The target is an antibiotic biosynthesis monooxygenase from Alphaproteobacteria: MTAIGIIATLRVQPGKEEAFEGVFAELAAAVNANEAGNSFYKLFRTEAAGVYKVMECYDNEAAVEAHRASEHFRSLGAKLGPCLAGAPEIEKLTGA

The starting design is an antibody Fv: VH: EVQLVQSGAEVKKPGSSVKVSCKASGYTFIDSVISWVRQAPGQGLEWMGEIWILFGVTYYAQKFQGRVTITADESTSTAYMELSSLRSEDTAVYYCARADFDDQYVDYWGQGTLVTVSS VL: NFMLTQPHSVSESPGKTVTISCTRSSGSIRSNDLQWYQQRPGSAPTTVIYRGSKRFSGVPDRFSGSIDSSSNSASLTISGLKTEDEADYYCQSKDSILSVHVFGGGTKLTVL

Predicted structure:
């Protein structure tokens, strides 16, 4: 069984950082509370204004699928989209 | 099992608009990014734009900004591309293509829709 | 935007090996967002290589992809060439800042 890592780079529109961080905090809390197959889900600021990294770790591919199928991801993800300045950059990694 | 089925060929006059549909089946539609790519006769592939279905956001190539609109209807699992102010240079085969939300490479292509712009 | 430059055409005999290059004009080429597509005449493209070197499902292992950071280029290598490999090949990558995708100009492979 191979762990799955995800690093997402999210670029947020100027002036929407506070709203974005607030919605993400709700999402992270819901992931931590409800997703047994997720072991890490956090948002990090970078040195570039408005540019964030999300780091995620899952037990397996099924856990990733459960995350994306979850009501909290779908509802809160839909609120994150309007805050973005560009398409997410996503790196999917296989555990060593 | 994943399929992207596009609407049929169209013949249009300059100055008009065309709207091409792309019906998806065999996967969860909201989990995808749908791109539109065109190919003029004898030419290479040209990316037009994409829609991130879950986020409801679109991104367009600068060349098409202002003339292209990409939309999706979750209830019918169908994406649309509308290109306005058509010119003869817009004669091409238009493809829809699917990428998984996390993997972000195209894994499935529609069959293509020929749009011919002639007077 | 950056450009991806491919040779216009390449040709080689059945059983031999061919390499198709894809050079990125600005910014570093990265395997994570570098793909190769095959297009036979009259058909939609199909995915051959993703993430620089990974074969798409059903693609024979005689197809391989690689990245050369020193020349800022990617390569598609096809060994044991068959006449069925005759097609146009496109590389593609993403400009993450502009949120756009770029295709190379395409390479026509002829198997003589």
């Amino acid at each position: 069984m191979t762990a799955i890592g995800i690093i997402a780079t999210l670029r947020v529109q100027p002036g929407k950082e506070e709203a974005f961080e607030g919605v993400f905090a709700e999402l992270a809390a819901a992931v931590n509370a409800n997703e047994a197959g997720n072991s890490f889900y956090k948002l990090f600021r970078t040195e570039a204004a408005g540019v964030y990294k999300v780091m995620e770790c899952y037990d397996n591919e099924a856990a990733v699928e459960a995350h994306r199928a979850s009501e909290h991801f779908r509802s809160l993800g839909a609120k994150l989209g309007p805050c973005l300045a560009g398409a997410p950059e996503i790196e999917k990694l296989t555990g060593a | 099992e994943v399929q992207l089925v596009q609407s049929g060929a169209e013949v249009k006059k300059p100055g008009s608009s065309v709207k091409v549909s792309c019906k998806a089946s065999g996967y969860t539609f909201i989990d995808s990014v749908i791109s539109w790519v065109r190919q003029a006769p004898g030419q290479g592939l040209e990316w037009m734009g994409e829609i991130w279905i879950l986020f409801g956001v679109t991104y367009y190539a600068q060349k098409f900004q202002g003339r292209v609109t990409i939309t999706a209807d979750e209830s019918t699992s169908t994406a649309y591309m509308e290109l306005s102010s058509l010119r003869s240079e817009d004669t091409a085969v238009y493809y829809c293509a699917r990428a998984d939300f996390d993997d972000q490479y195209v894994d499935y292509w529609g069959q293509g829709t020929l749009v011919t712009v002639s007077s | 935007n950056f450009m991806l430059t491919q040779p216009h055409s390449v040709s080689e005999s059945p059983g031999k090996t061919v390499t198709i290059s894809c050079t990125r004009s600005s910014g570093s080429i990265r395997s994570n967002d570098l793909q190769w597509y095959q297009q036979r005449p009259g058909s939609a493209p199909t995915t051959v290589i993703y993430r620089g070197s990974k074969r798409f499902s059903g693609v024979p292992d005689r197809f391989s992809g690689s990245i050369d950071s020193s020349s800022n280029s990617a390569s598609l290598t096809i060994s044991g060439l068959k006449t069925e490999d005759e097609a146009d090949y496109y590389c593609q990558s993403k400009d993450s800042i502009l949120s756009v995708h770029v295709f190379g100009g395409g390479t026509k492979l002829t198997v003589l």

The site spans a helical face of the target, including R68, F73, R74, G77 and G81, and a loop at G86–P88 that leads into a strand at E89–K92. The antibody meets it mainly with CDR-H2 and CDR-H3, while the light chain lies along the loop and strand. Antibody residues are marked heavy or light, and numbering is sequential along each chain. All structures and outcomes here are computed rather than measured.

## Trial 1: heavy F55Q

Heavy F55Q is predicted to be harmful. In CDR-H2, the phenylalanine lies against target G77, G81, L84 and P88, whereas glutamine reaches only G81, and heavy W52 also loses target I90. Glycines leave a helix surface open to a flat ring, which a flexible polar side chain probably covers poorly. The start remains the running best.

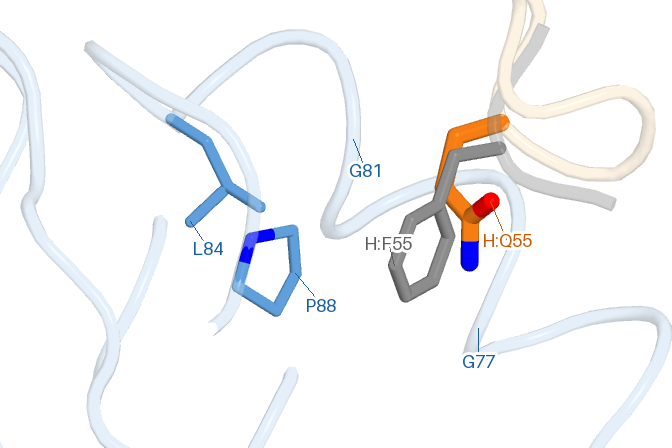
Heavy F55Q beside target G77, G81, L84 and P88, with the old side chain gray, the new one orange and the target blue. These views use one predicted model apiece and draw its polar contacts as dashes; the text goes by what most predictions agree on, which may be fewer bonds.

## Trial 2: heavy F101M

Heavy F101M, in CDR-H3, is predicted to be harmless but brings no gain and is set aside. The ring rests against target R68, F73 and I90, while methionine only grazes the last two. Light R30 also loses its salt bridge to target E89. The contacts do not explain why these losses are tolerated.

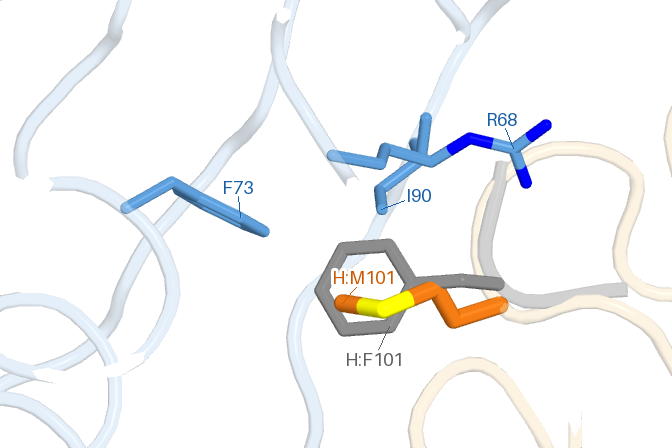
Heavy F101M with target R68, F73 and I90.

## Trial 3: heavy D31G

Heavy D31G leaves the score about level and is not kept. This CDR-H1 aspartate only brushes target R68, so there seems little to lose when glycine leaves the interface. Elsewhere, light R51 gains a hydrogen bond to the backbone of target K92.

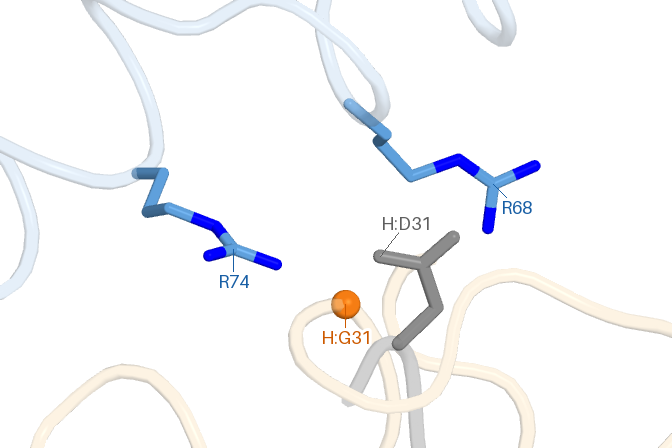
Heavy D31G near target R68 and R74.

## Trial 4: heavy D102L

Heavy D102L is superior by the score and becomes the running best. The CDR-H3 aspartate forms a salt bridge with target R68. Leucine gives that up but stays against R68 and adds target I6 and I90, which suggests that covering this nonpolar patch is worth more. Heavy D31 now forms its own salt bridge with the arginine, perhaps compensating. Light S99 also gains contact with target G86, while heavy W52 loses target I90.

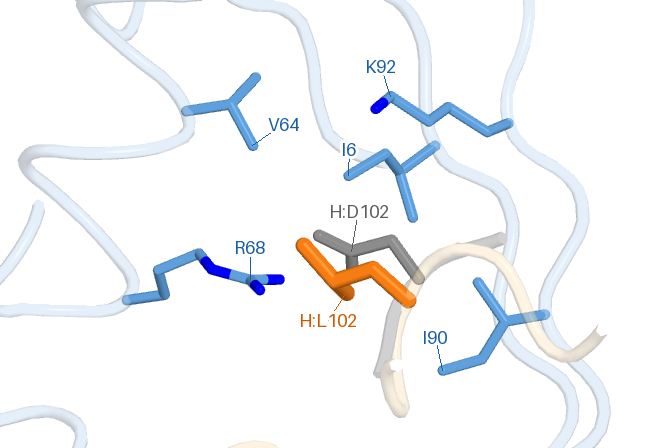
Heavy D102L among target I6, V64, R68, I90 and K92.

## Trial 5: light K94N

Light K94N is predicted to be neutral, and the running best stands. The CDR-L3 lysine skims target P88 and E89, and asparagine makes no lasting contact. Light S99 also stops resting against target G86 and A87, so this edge of the interface appears forgiving.

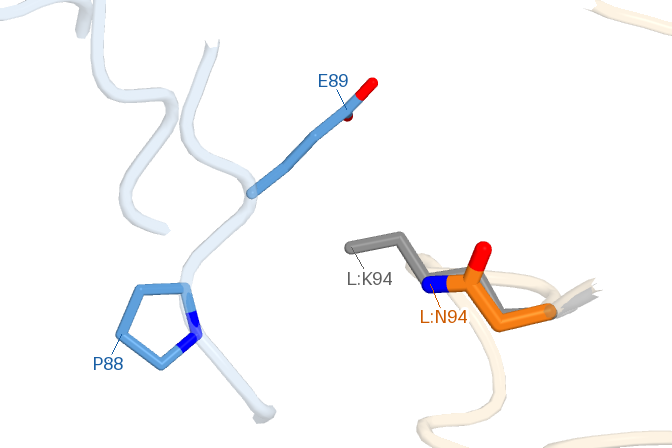
Light K94N beside target P88 and E89.

## Trial 6: heavy F55Y

Heavy F55Y scores about the same as the running best and is not adopted. Both rings cover target G77, G81 and P88. Set beside the glutamine result, this suggests that the aromatic face matters and that an added hydroxyl is tolerated.

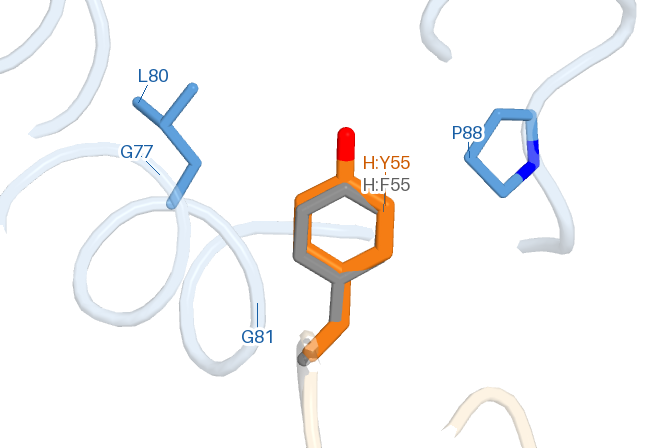
Heavy F55Y with target G77, L80, G81 and P88.

## Trial 7: heavy F55Y and light N32K

Together, heavy F55Y and light N32K are predicted to be harmless, with no advantage, and neither is kept. Tyrosine again preserves the ring's contacts. In CDR-L1, asparagine hydrogen-bonds to the backbone of target I90 and touches E91, whereas lysine forms salt bridges with target E89 and E91. Heavy D31 loses a salt bridge to target R74, and light S99 loses target G86. The new charge pairs may simply offset what is given up.

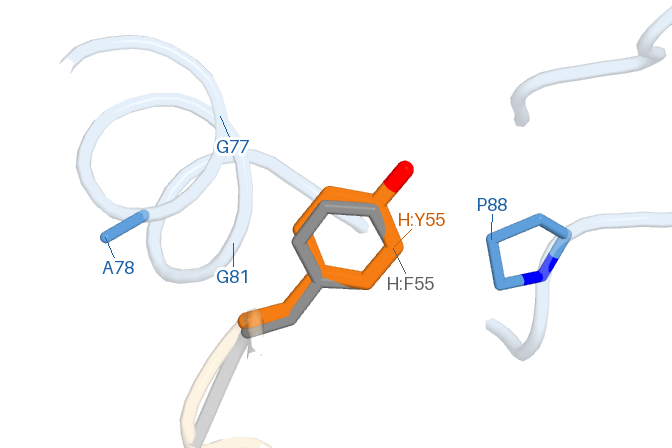
Heavy F55Y with target G77, A78, G81 and P88.

## Trial 8: heavy W52I

Heavy W52I is inferior by the score and is dropped. The CDR-H2 tryptophan spans target A87 and P88, but isoleucine meets only A87. CDR-H3 contacts shift too: heavy F101 trades target F73 for P88, and heavy L102 loses target I90 as heavy Q104 gains a hydrogen bond to its backbone. Aromatic rings sit well against proline, so losing the indole is a plausible cause.

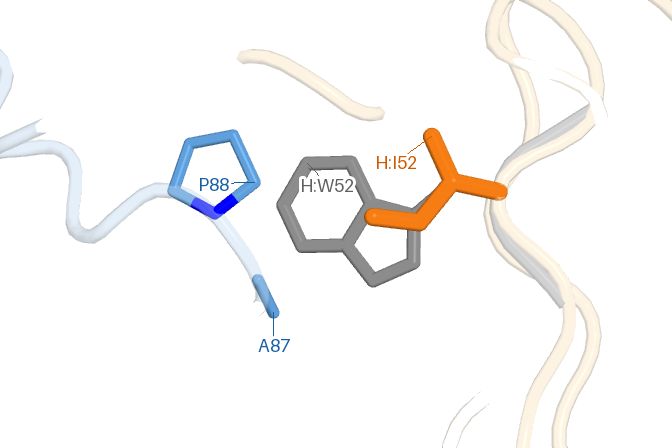
Heavy W52I beside target A87 and P88.

## Trial 9: light R51M

With light R51M the score hardly moves, and arginine stays. This CDR-L2 residue has only a glancing contact with target K92, and methionine has no persistent one. Removing a positive charge near that lysine brings no evident benefit.

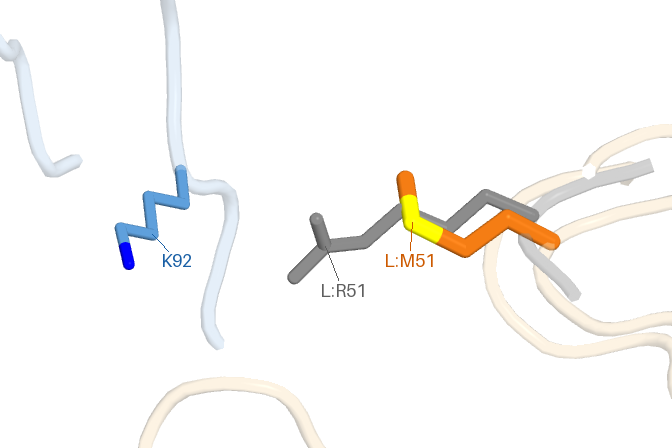
Light R51M near target K92.

## Trial 10: heavy F101L

Heavy F101L is predicted to be harmful and is discarded. Phenylalanine lies against target R68 and F73, while leucine only grazes F73 and I90. Heavy L102 also loses target I90, heavy Q104 its hydrogen bond to the target P88 backbone, and light S99 its contact with target G86. Methionine is tolerated in trial 2 with equally faint contacts, so the cost may come from branched leucine disturbing its neighbours more than from the missing ring.

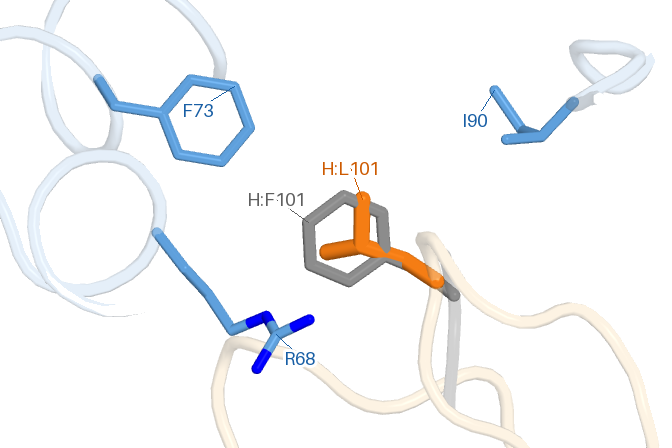
Heavy F101L with target R68, F73 and I90.

## Trial 11: heavy W52M

By the score, heavy W52M is far inferior, so tryptophan is retained. Methionine still touches target A87 and P88, although light R30 loses its salt bridge to target E89. That bridge also disappears without penalty in trial 2, so the contacts do not account for so large a drop. Both replacements of heavy W52 point to a need for its broad, rigid ring.

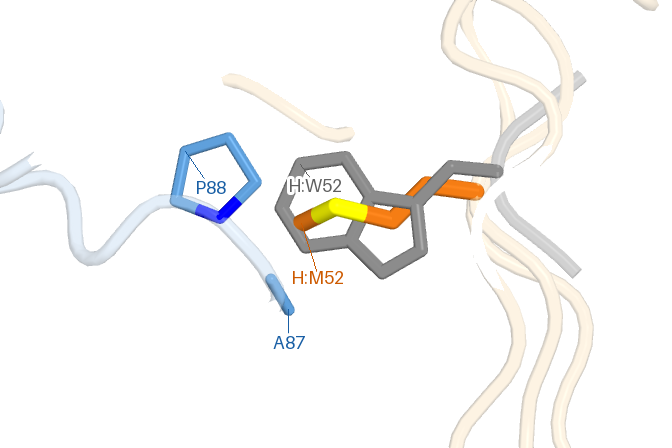
Heavy W52M beside target A87 and P88.

## Trial 12: heavy L54I

Heavy L54I is predicted to make little difference and is not carried forward. Either isomer sits against target F73 and R74, suggesting that this CDR-H2 position accepts some variety in nonpolar shape.

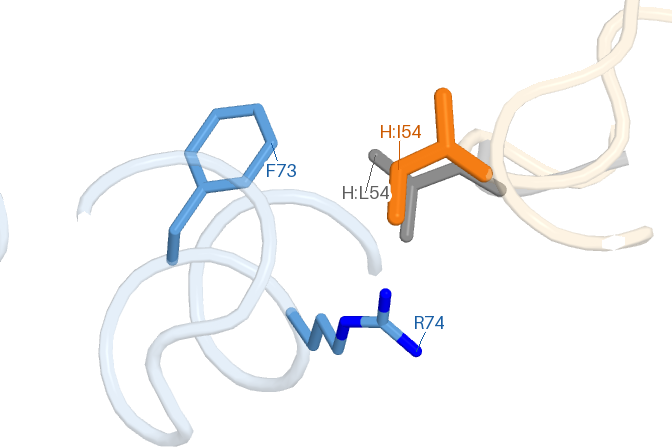
Heavy L54I with target F73 and R74.

## Trial 13: heavy V57T

Heavy V57T is predicted to be helpful and joins heavy D102L in the running best. Both side chains touch target G81 from CDR-H2, and light K94 gains a hydrogen bond to the target P88 backbone. Threonine keeps valine's shape with a hydroxyl in place of a methyl, which might suit a partly exposed position, but the local contacts do not explain the gain.

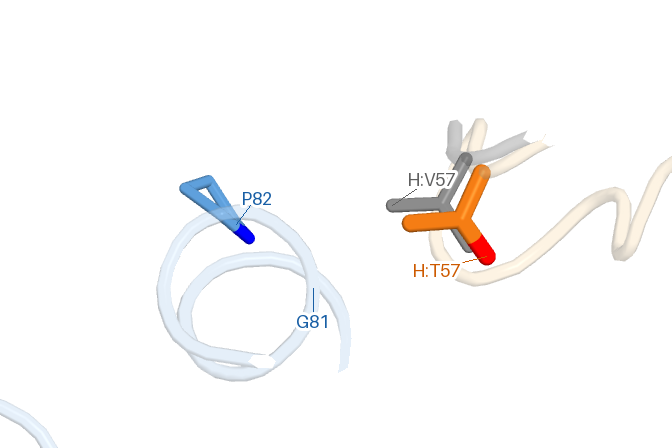
Heavy V57T near target G81 and P82.

## Trial 14: heavy F101M and heavy D103E

The pair of heavy F101M and heavy D103E is superior by the score, and both enter the running best. Methionine exchanges the ring's contacts with target R68 and F73 for faint ones with F73 and I90. Glutamate keeps the CDR-H3 salt bridge to target K92, while light K94 loses its bond to target P88. The longer acid may reach the lysine more comfortably, but neither substitution is tried alone on this background, so the credit belongs to the pair.

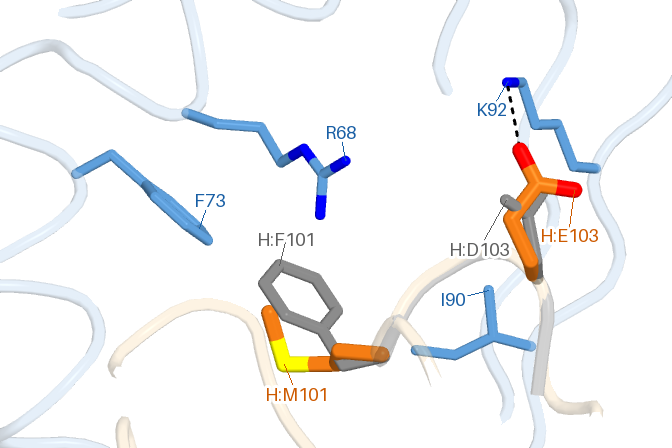
Heavy F101M and heavy D103E with target R68, F73, I90 and K92.

## Trial 15: heavy L102D

Heavy L102D is predicted to be harmful, so leucine stays. Aspartate restores the salt bridge to target R68 but gives up I6 and I90. Heavy E103 presses against target K92 and nears the like charge of target E61, while heavy D31 escapes a similar approach to target E65. Light N32 gains a hydrogen bond to the target I90 backbone. As in trial 4, nonpolar coverage appears to outweigh the charge pair.

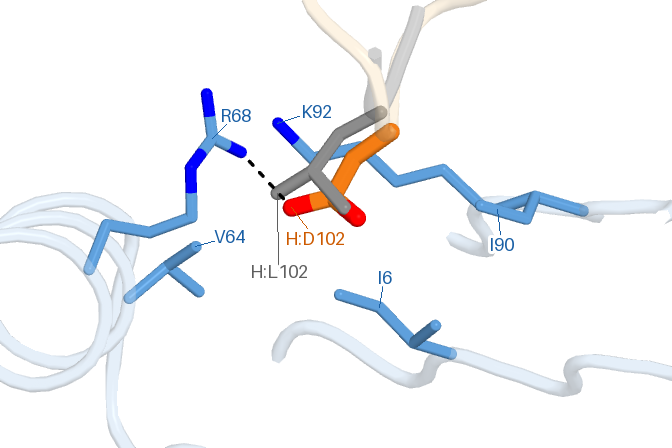
Heavy L102D among target I6, V64, R68, I90 and K92.

## Trial 16: light S96Y

Light S96Y is neither superior nor inferior by the score and is left out. This CDR-L3 position keeps its backbone hydrogen bond to target R11 and its contact with target E89, but loses the hydrogen bond to E89. Light S99 also ceases to rest against target A87. The added bulk seems to offer no net benefit.

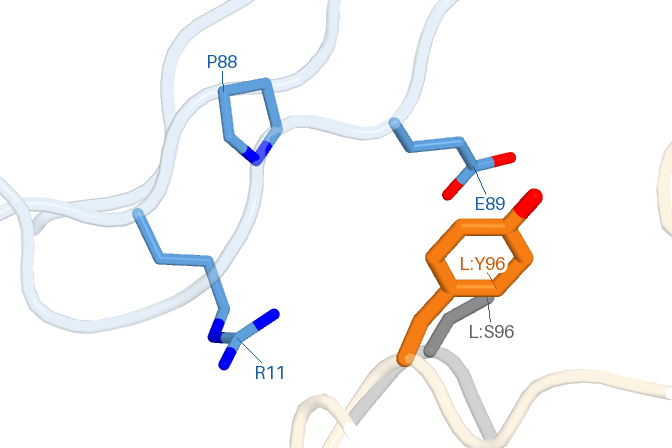
Light S96Y with target R11, P88 and E89.

## The final design

The overall best comes from trial 14 and carries heavy V57T, F101M, D102L and D103E. It is far superior to the start by the score, and its interface is predicted with confidence.

Its sequence is: VH: EVQLVQSGAEVKKPGSSVKVSCKASGYTFIDSVISWVRQAPGQGLEWMGEIWILFGTTYYAQKFQGRVTITADESTSTAYMELSSLRSEDTAVYYCARADMLEQYVDYWGQGTLVTVSS VL: NFMLTQPHSVSESPGKTVTISCTRSSGSIRSNDLQWYQQRPGSAPTTVIYRGSKRFSGVPDRFSGSIDSSSNSASLTISGLKTEDEADYYCQSKDSILSVHVFGGGTKLTVL

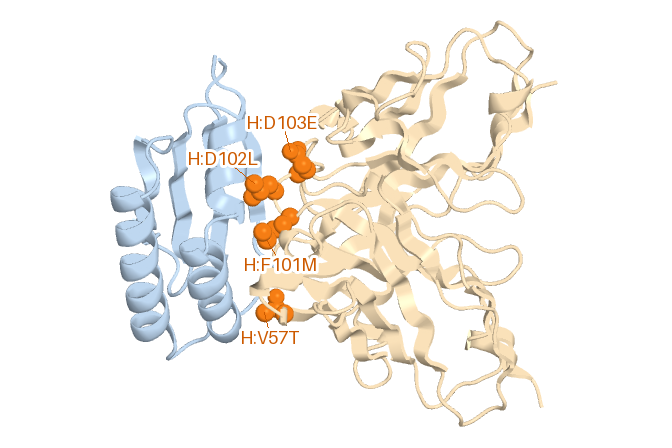
The final complex, with the target pale blue, the antibody pale orange and the side chains that differ from the start as orange spheres.

In CDR-H2, the predictions favor tryptophan at heavy 52 over target A87 and P88, and an aromatic ring at heavy 55 over target G77 and G81. Leucine or isoleucine serves at heavy 54, and threonine is preferred to valine at heavy 57.

In CDR-H3, they favor nonpolar leucine at heavy 102 against target I6 and I90, with acids at heavy 100 and at heavy 31 in CDR-H1 left to pair with target R68. Glutamate at heavy 103, facing target K92, is favored together with methionine at heavy 101. The light chain positions tried are tolerant but offer no gain.

The changes to avoid are trading the heavy 52 ring for isoleucine or methionine, or placing glutamine at heavy 55, leucine at heavy 101 or aspartate at heavy 102, even though that aspartate supplies a salt bridge.